# Interface edits in an antibody Fv designed against a bacterial plasmid stabilization system protein

Target, a bacterial plasmid stabilization system protein: MKVVFRPEAEQELLEAQNWYEACAVGLGFEFARAVDAAISKMQRMPLAFPRIEGEFRHILTRKFPYSIIYHASSTEIIVVSVFHHRRKPKVWLQHTKG

Starting Fv, numbered sequentially along each chain: VH: QVQLVQSGAEVKKPGSSVKVSCKASGYTFAYYYISWVRQAPGQGLEWMGRILPGEDKTNYAQKFQGRVTITADKSTSTAYMELSSLRSEDTAVYYCARPRLPFMPNRPLEYWGQGTTVTVSS VL: QSVLTQPPSASGTPGQRVTISCSGSSSNIDSSNVNWYQQLPGTAPKLLIYDDKRRPRGVPDRFSGSKSGTSASLAISGLQSEDEADYYCAAWDSSLNAWVFGGGIKLTVL

Structure prediction before any mutation:
């Protein structure tokens, strides 16, 4: 099943990666690898992870306070947010419009 | 601003090799795949392979396996594509390209170099 | 021979809607995301549509993509003379483990 990112999720990924890299050289690399690993698990088993709001599900990244928020349809997986755990859910709910 | 700037045009004889460079700027070079795509005159696009510089991880299209070598120098943020045993059908414009997102394979190629014309003639 | 099949050419008049097709297989279009590239003469390809239907920043909304099964389409509404270019579909092929492209379609604006 193919994976599609909402533009807001792409932006969140890039912002987080850049922030971690500014904190320490190579930390952005580790963050992006953690996200990629989470995406791979989600793609292999799209219905295996808990719902958090309606049909939206989440998977935790290892070592980082981020979740991948997604929705699985019959044909694709849509990543709506790369979401920091300390942000309010309203932030990613806006990404679901459209 | 993301930029990919390629080396200049080359004229080569059959049986020789060519090495094309692609200097990247405006992003963290080690984190993004760099793909190489060629286009023969009047023809379509053909993907040759890619490298993830941070892991020195390469993948090559089957057609080019054994003739293409893709490398990267992280200290200069430069990727290289070397094609050996050149034939006339290798005459093409060679492009480097970077995807939209870091690390994730098979993501859309968004940023392209200006292209390098390689002419193979005797 | 290209792995993805496109007609060699298409034409339209300014203001018209044109649809450009791309045919593939279960190992590429049906199983992966379809991207579209525009190539003006003498220039590098430009990403026009990604992930079947999404537009990069700066691409007008008169360009739209769709996909059904092993086929994909690019629609251009409100055709303009600047749209005269070559158009390529692209997808990842899981059996070849490679990006595959259509042969390209030359769009002429009359």
């Amino acid at each position: 099943m193919k994976v599609v990112f909402r533009p807001e999720a792409e932006q969140e990924l890039l912002e987080a990666q850049n922030w971690y890299e500014a904190c320490a050289v190579g930390l952005g690399f580790e963050f992006a690898r953690a996200v990629d690993a989470a995406i791979s698990k989600m793609q292999r088993m799209p219905l295996a992870f808990p719902r958090i709001e309606g049909e939206f599900r989440h998977i935790l990244t290892r070592k980082f306070p981020y979740s991948i928020i997604y929705h699985a349809s019959s044909t694709e997986i849509i990543v709506v947010s790369v979401f920091h755990h300390r942000r309010k859910p309203k932030v990613w709910l806006q990404h679901t419009k459209g | 601003q993301v930029q990919l700037v390629q080396s200049g045009a080359e004229v080569k004889k059959p049986g020789s090799s060519v090495k094309v460079s692609c200097k990247a700027s405006g992003y963290t070079f080690a984190y993004y795949y760099i793909s190489w795509v060629r286009q023969a005159p009047g023809q379509g696009l053909e993907w040759m392979g890619r490298i993830l510089p941070g892991e020195d991880k390469t993948n090559y299209a089957q057609k080019f396996q054994g003739r293409v070598t893709i490398t990267a120098d992280k200290s200069t943020s430069t990727a290289y594509m070397e094609l050996s045993s050149l034939r006339s059908e290798d005459t093409a414009v060679y492009y480097c390209a970077r995807p939209r997102l870091p690390f994730m394979p098979n993501r859309p190629l968004e940023y392209w170099g200006q292209g390098t014309t390689v002419t193979v003639s005797s | 021979q290209s792995v993805l099949t496109q007609p060699p050419s298409a034409s339209g008049t300014p203001g018209q809607r044109v649809t450009i097709s791309c045919s593939g297989s279960s190992s590429n279009i049906d199983s992966s995301n379809v991207n579209w590239y525009q190539q003006l003469p003498g220039t590098a390809p430009k990403l026009l549509i990604y992930d079947d239907k999404r537009r990069p920043r700066g691409v007008p909304d008169r360009f739209s993509g769709s996909k059904s099964g092993t086929s994909a389409s690019l629609a251009i509404s409100g055709l303009q003379s600047e749209d005269e270019a070559d158009y390529y579909c692209a997808a990842w092929d899981s059996s070849l483990n490679a990006w595959v492209f259509g042969g390209g379609i030359k769009l002429t604006v009359l």

All structures and binding outcomes described here were predictions, with no experimental measurements behind them.

## Design 1: VL N33R

VL Asn33, in CDR-L1, lay against target Lys2 and hydrogen-bonded to the backbone of target Val3. Under N33R, the predicted affinity fell. The variant could not be placed reliably on the target. Arginine was probably too long to reproduce the backbone bond, and it would have brought positive charge near Lys2. The starting Fv remained the parent sequence.

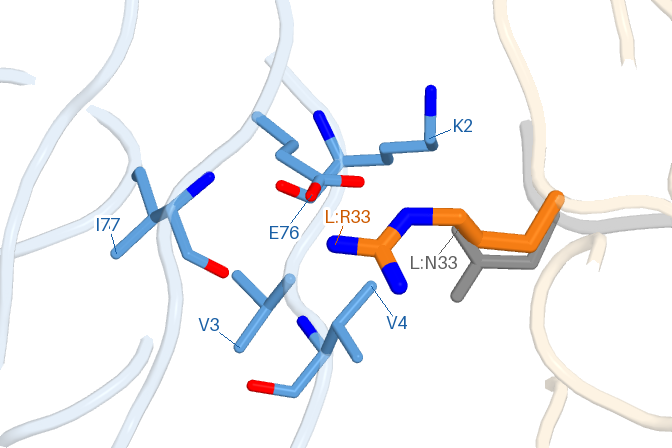
VL N33R overlaid on the parent pose near target Lys2, Val3 and Val4, with the old side chain in gray, the new one in orange and target residues in blue. Here and below, any dashes link polar atoms that lie close in one sampled model; a bond that most other predictions lack is treated as absent in the text.

## Design 2: VH G54A/VL D51E

VH Gly54, in CDR-H2, had no stable target contact, while VL Asp51, in CDR-L2, touched target Val4 and sat near the like charge of Glu10. When G54A/D51E was introduced into the parent sequence, predicted binding improved greatly.

VH Ala54 rested on target Phe29. VL Glu51 stayed against Val4 and near Glu10, and added a hydrogen bond to the backbone of target Phe5. Elsewhere, packing was lost between VH Tyr31 and target Gly28, VH Met104 and target Val35, and VL Asn33 and target Lys2. A methyl group against an aromatic ring and an acid long enough to reach the strand could each have helped, but their effects were not separated. Both edits were carried forward.

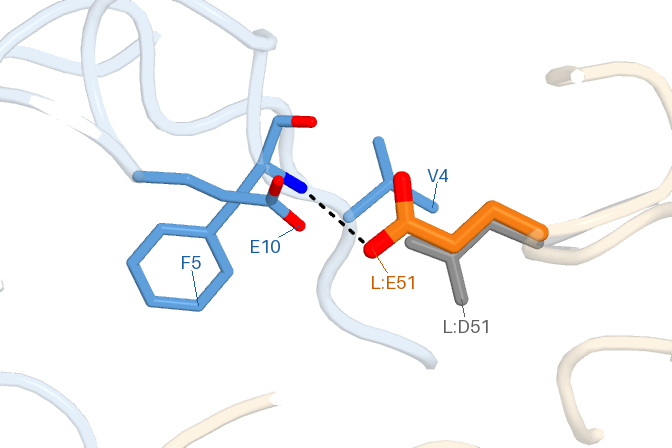
VL D51E beside target Val4, Phe5 and Glu10.

## Design 3: VH E55V/R107F

VH Glu55, in CDR-H2, touched target Phe29 and formed a salt bridge with Arg33. VH Arg107, in CDR-H3, hydrogen-bonded to the backbone of target Val3 and lay against Phe5. The Fv with E55V/R107F was expected to bind far less avidly than the parent sequence, and was dropped. No dependable model of the complex emerged. Neither hydrophobic replacement could supply the original side chain's polar interaction, so either edit or both may have been responsible.

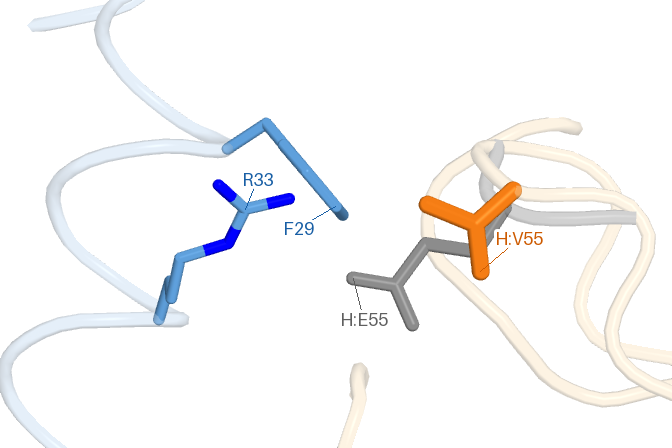
VH E55V overlaid on the parent pose, with target Phe29 and Arg33.

## Design 4: VL N33Y

In the parent sequence, VL Asn33 still hydrogen-bonded to the backbone of target Val3. N33Y gave a much worse predicted binder and was not retained. The binding geometry was uncertain, but a bulky ring seemed unlikely to fit where a short amide had met the target strand.

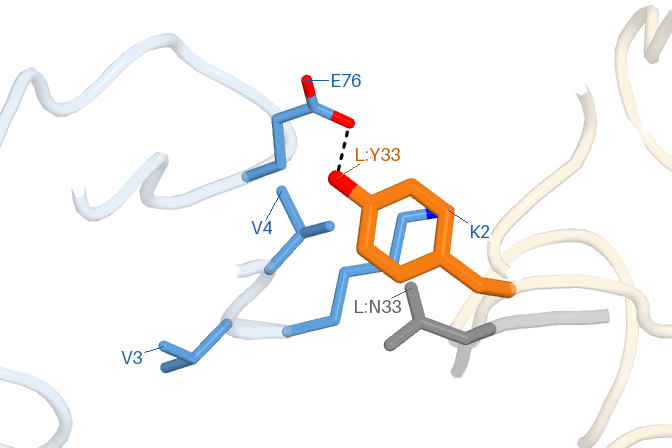
VL N33Y with target Lys2, Val3, Val4 and Glu76.

## Design 5: VH P102E

VH Pro102, in CDR-H3, nestled against the helical target residues Leu14 and Gln17. When introduced into this Fv, P102E severely impaired modelled binding, and the parent sequence was kept. New contacts could not be assigned. The edit presumably put a charge on a partly nonpolar surface while removing a ring that restrained the loop.

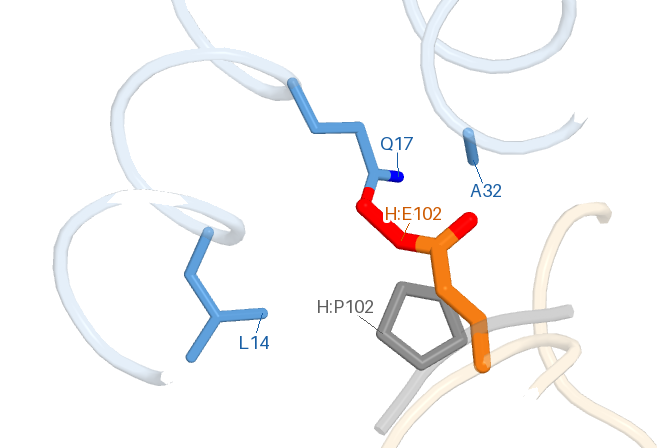
VH P102E with target Leu14, Gln17 and Ala32.

## Design 6: VH M104G/VL E51D

VH Met104, in CDR-H3, contacted target Phe5 and Asp36. VL Glu51 touched target Val4 and bonded to the Phe5 backbone, close to Glu10. What M104G/E51D produced was weaker predicted binding.

VH Gly104 only grazed Asp36, and VL Asp51 kept the Val4 contact without the backbone bond. VH Arg107 also lost its bond to target Val3. Reduced packing and lost hydrogen bonds were both plausible causes, and the cost could not be divided between the edits. Neither was kept.

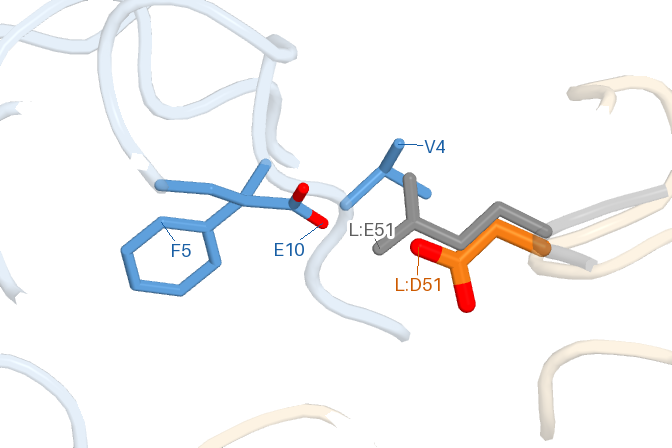
VL E51D beside target Val4, Phe5 and Glu10.

## Design 7: VL R54M

VL Arg54, in CDR-L2, hydrogen-bonded to the backbone of target Phe5 and pressed against target Arg6, another positive residue. Under R54M, the computed affinity rose.

VL Met54 settled against target Pro7, and VH Pro102 gained a contact with target Leu13. Replacing charge repulsion with nonpolar packing apparently outweighed the loss of the hydrogen bond. R54M joined the parent sequence.

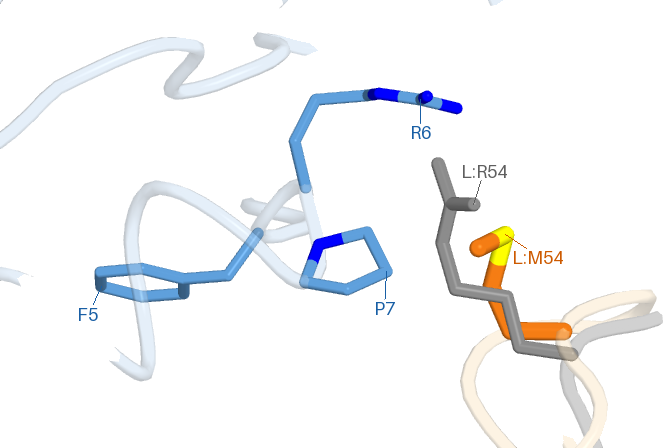
VL R54M with target Phe5, Arg6 and Pro7.

## Design 8: VH M104W

VH Met104 lay against target Phe5 and Asp36. When M104W was introduced into the parent sequence, predicted binding declined sharply, and the edit was discarded. The variant had no well-defined position on the target. A space that accommodated flexible methionine may have been too tight for a rigid indole.

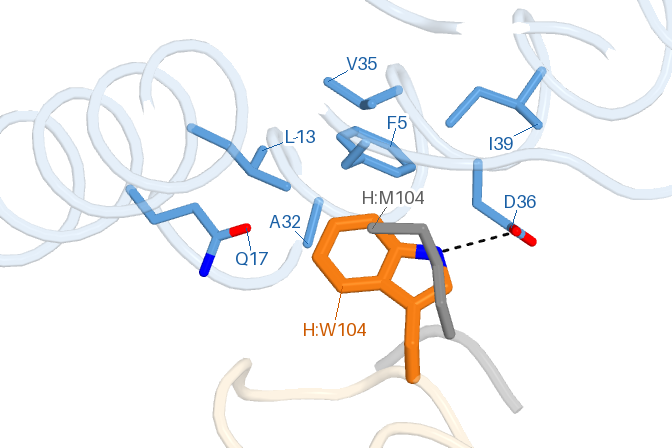
VH M104W among target residues including Phe5, Leu13, Val35, Asp36 and Ile39.

## Design 9: VH F103Q

VH Phe103, in CDR-H3, covered a helical patch formed by target Phe29, Ala32, Arg33 and Asp36. The Fv with F103Q was expected to bind less avidly than the parent sequence.

VH Gln103 still touched Phe29 and Ala32 and hydrogen-bonded to the Phe29 backbone, but it no longer contacted Arg33 or Asp36. The new bond probably failed to make up for the reduced coverage of the helix. The edit was not adopted.

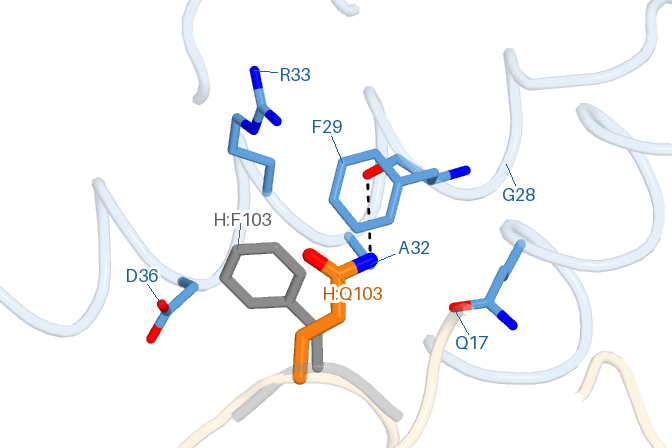
VH F103Q with target residues including Phe29, Ala32, Arg33 and Asp36.

## Design 10: VH R107K

VH Arg107 engaged the target strand through a bond to the Val3 backbone and contact with Phe5. R107K yielded a worse binder in the prediction and was set aside.

VH Lys107 made only glancing contact with those residues. VH Arg100 gained packing against target Glu10, while VH Pro102 lost its contact with target Leu13. Because the charge was conserved, the result suggested that arginine's reach and flat, hydrogen-bonding guanidinium group mattered here.

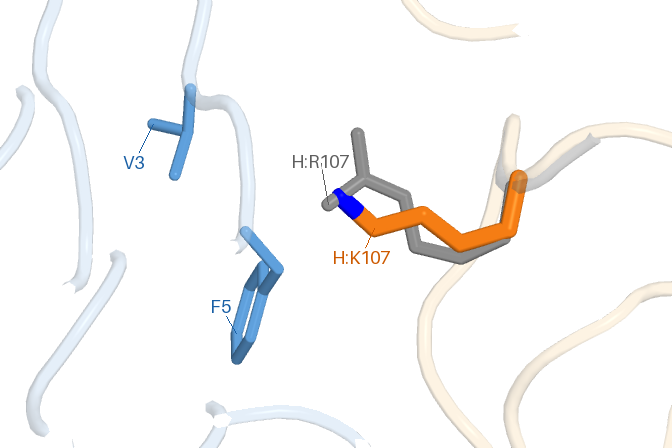
VH R107K beside target Val3 and Phe5.

## Design 11: VL N33Y

N33Y was tested again, now in a parent sequence where VL Asn33 hydrogen-bonded to both target Lys2 and the Val3 backbone. In this background, the edit greatly impaired predicted binding and was rejected. The complex could not be modelled with confidence. Together with the arginine variant, the two tyrosine results pointed to a need for a compact polar side chain at this position.

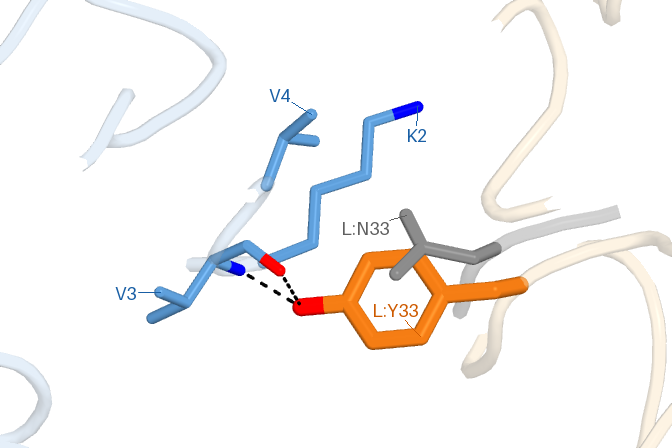
VL N33Y with target Lys2, Val3 and Val4.

## Design 12: VH E55D

VH Glu55 leaned on target Phe29 and paired with target Arg33. What E55D produced in the model was weaker binding, so the parent sequence stood.

VH Asp55 made no persistent target contact, and VH Pro102 no longer touched target Leu13. With the same charge but one methylene fewer, aspartate was probably too short to reach the helix.

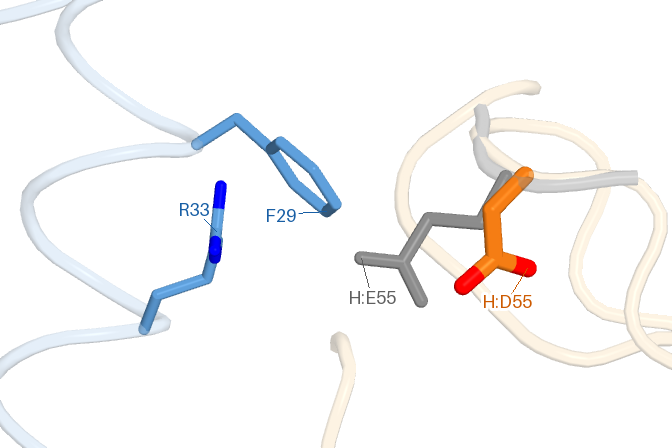
VH E55D with target Phe29 and Arg33.

## Design 13: VH A54P

VH Ala54 sat against target Phe29. Under A54P, the predicted affinity moved downward, and alanine was retained.

VH Pro54 still touched Phe29. VH Arg100 gained packing against target Glu10, and the contact between VH Pro102 and target Leu13 disappeared. These changes did not clearly explain the result, although proline may have strained the CDR-H2 backbone.

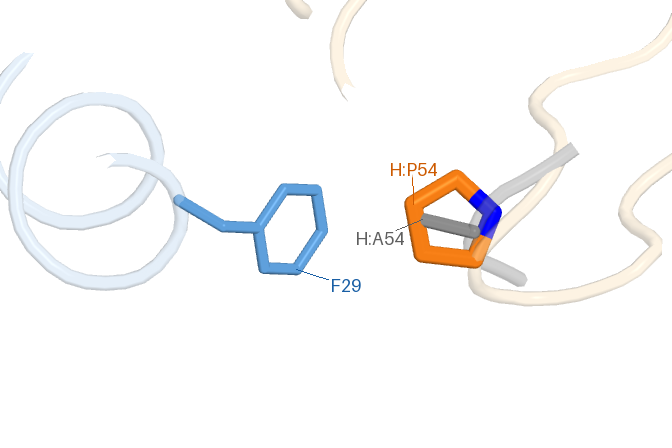
VH A54P beside target Phe29.

## Design 14: VH Y31L/P102L

VH Tyr31, in CDR-H1, lay against target Glu21 and Phe29 and hydrogen-bonded to Glu21 and the Gly26 backbone. VH Pro102 touched target Leu13, Leu14 and Gln17. When Y31L/P102L was introduced into the parent sequence, computed binding declined steeply.

No reliable arrangement of the complex was found. Leucine lacked tyrosine's hydroxyl at one position and proline's backbone constraint at the other, and either loss could have mattered. Neither edit was carried forward.

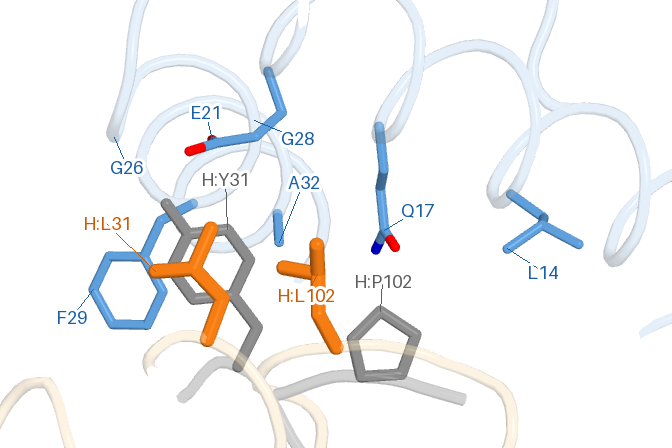
VH Y31L/P102L with target residues including Leu14, Gln17, Glu21, Gly26 and Phe29.

## Design 15: VH P102E/VL S31N

VH Pro102 contacted target Leu13, Leu14 and Gln17, whereas VL Ser31, in CDR-L1, only brushed target Lys2. The Fv with P102E/S31N was predicted to bind far less avidly than the parent sequence, and was discarded.

Its contacts remained unresolved. P102E alone had caused a large predicted loss in an earlier background, which made it the likelier cause. The effect of S31N by itself was unknown.

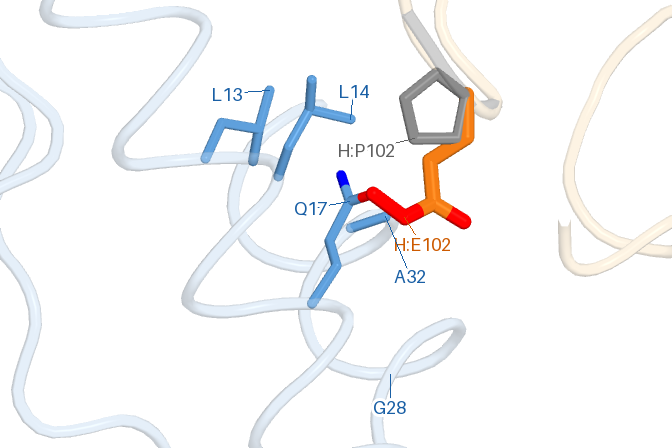
VH P102E with target residues including Leu13, Leu14 and Gln17.

## Design 16: VH F103K

VH Phe103 spanned target Phe29, Ala32, Arg33 and Asp36. F103K gave a much better predicted binder and was kept.

VH Lys103 preserved contact with all of these residues and added a salt bridge to Asp36. VH Glu55 still touched Phe29, although its salt bridge to Arg33 was no longer seen. Lysine's methylene chain probably stood in for the ring along the helix while its amine paired with the acid. Glutamine had offered neither the same coverage nor the charge.

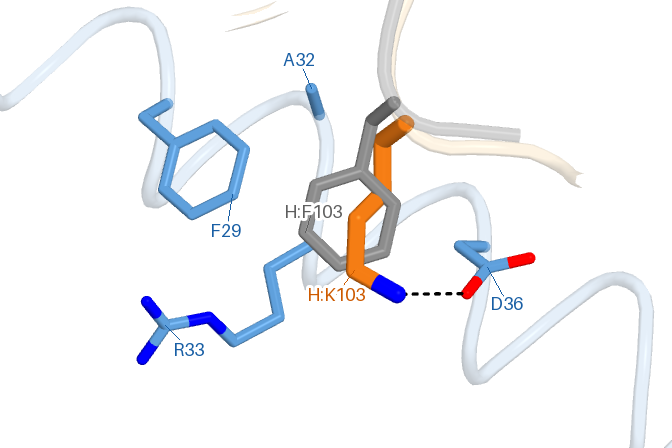
VH F103K with target Phe29, Ala32, Arg33 and Asp36.

## Final design and preferences of the target

Design 16 was the best overall. It carried VH G54A/F103K and VL D51E/R54M, had a confidently modelled interface, and was predicted to bind far better than the starting Fv.

Final sequence: VH: QVQLVQSGAEVKKPGSSVKVSCKASGYTFAYYYISWVRQAPGQGLEWMGRILPAEDKTNYAQKFQGRVTITADKSTSTAYMELSSLRSEDTAVYYCARPRLPKMPNRPLEYWGQGTTVTVSS VL: QSVLTQPPSASGTPGQRVTISCSGSSSNIDSSNVNWYQQLPGTAPKLLIYEDKMRPRGVPDRFSGSKSGTSASLAISGLQSEDEADYYCAAWDSSLNAWVFGGGIKLTVL

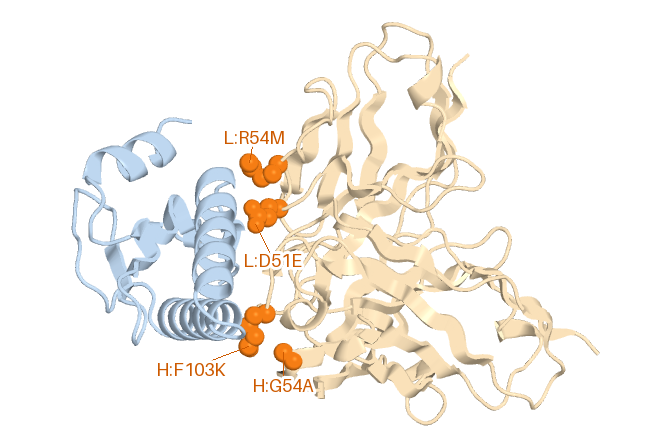
The whole final complex, with the target in pale blue, the Fv in pale orange and the side chains that differ from the start as orange spheres.

On the target's helical surface, the predictions favored close packing by CDR-H3, supported by complementary charges. VH Pro102 suited the patch around target Leu14, flexible VH Met104 fitted against target Phe5 and Asp36, and a long cationic side chain at VH 103 both covered the helix and paired with Asp36. Around target Phe29, the favored residues were a small alanine at VH 54, a full-length glutamate at VH 55 and a hydrogen-bonding tyrosine at VH 31, the last tested only in a paired edit. VH Arg100 paired with target Glu10 and VH Leu101 packed nearby, but neither was varied.

Along the target strand, the predictions favored side chains of suitable length to bond to the backbone: VL Asn33 and VH Arg107 at Val3, and probably VL Glu51 at Phe5. Near target Arg6 and Pro7, they preferred nonpolar methionine to a positive charge at VL 54. They disfavored added bulk at VL 33 or VH 104, glutamate at VH 102, glutamine at VH 103, proline at VH 54, and shorter side chains at VH 55 or VH 107, even when the charge was preserved.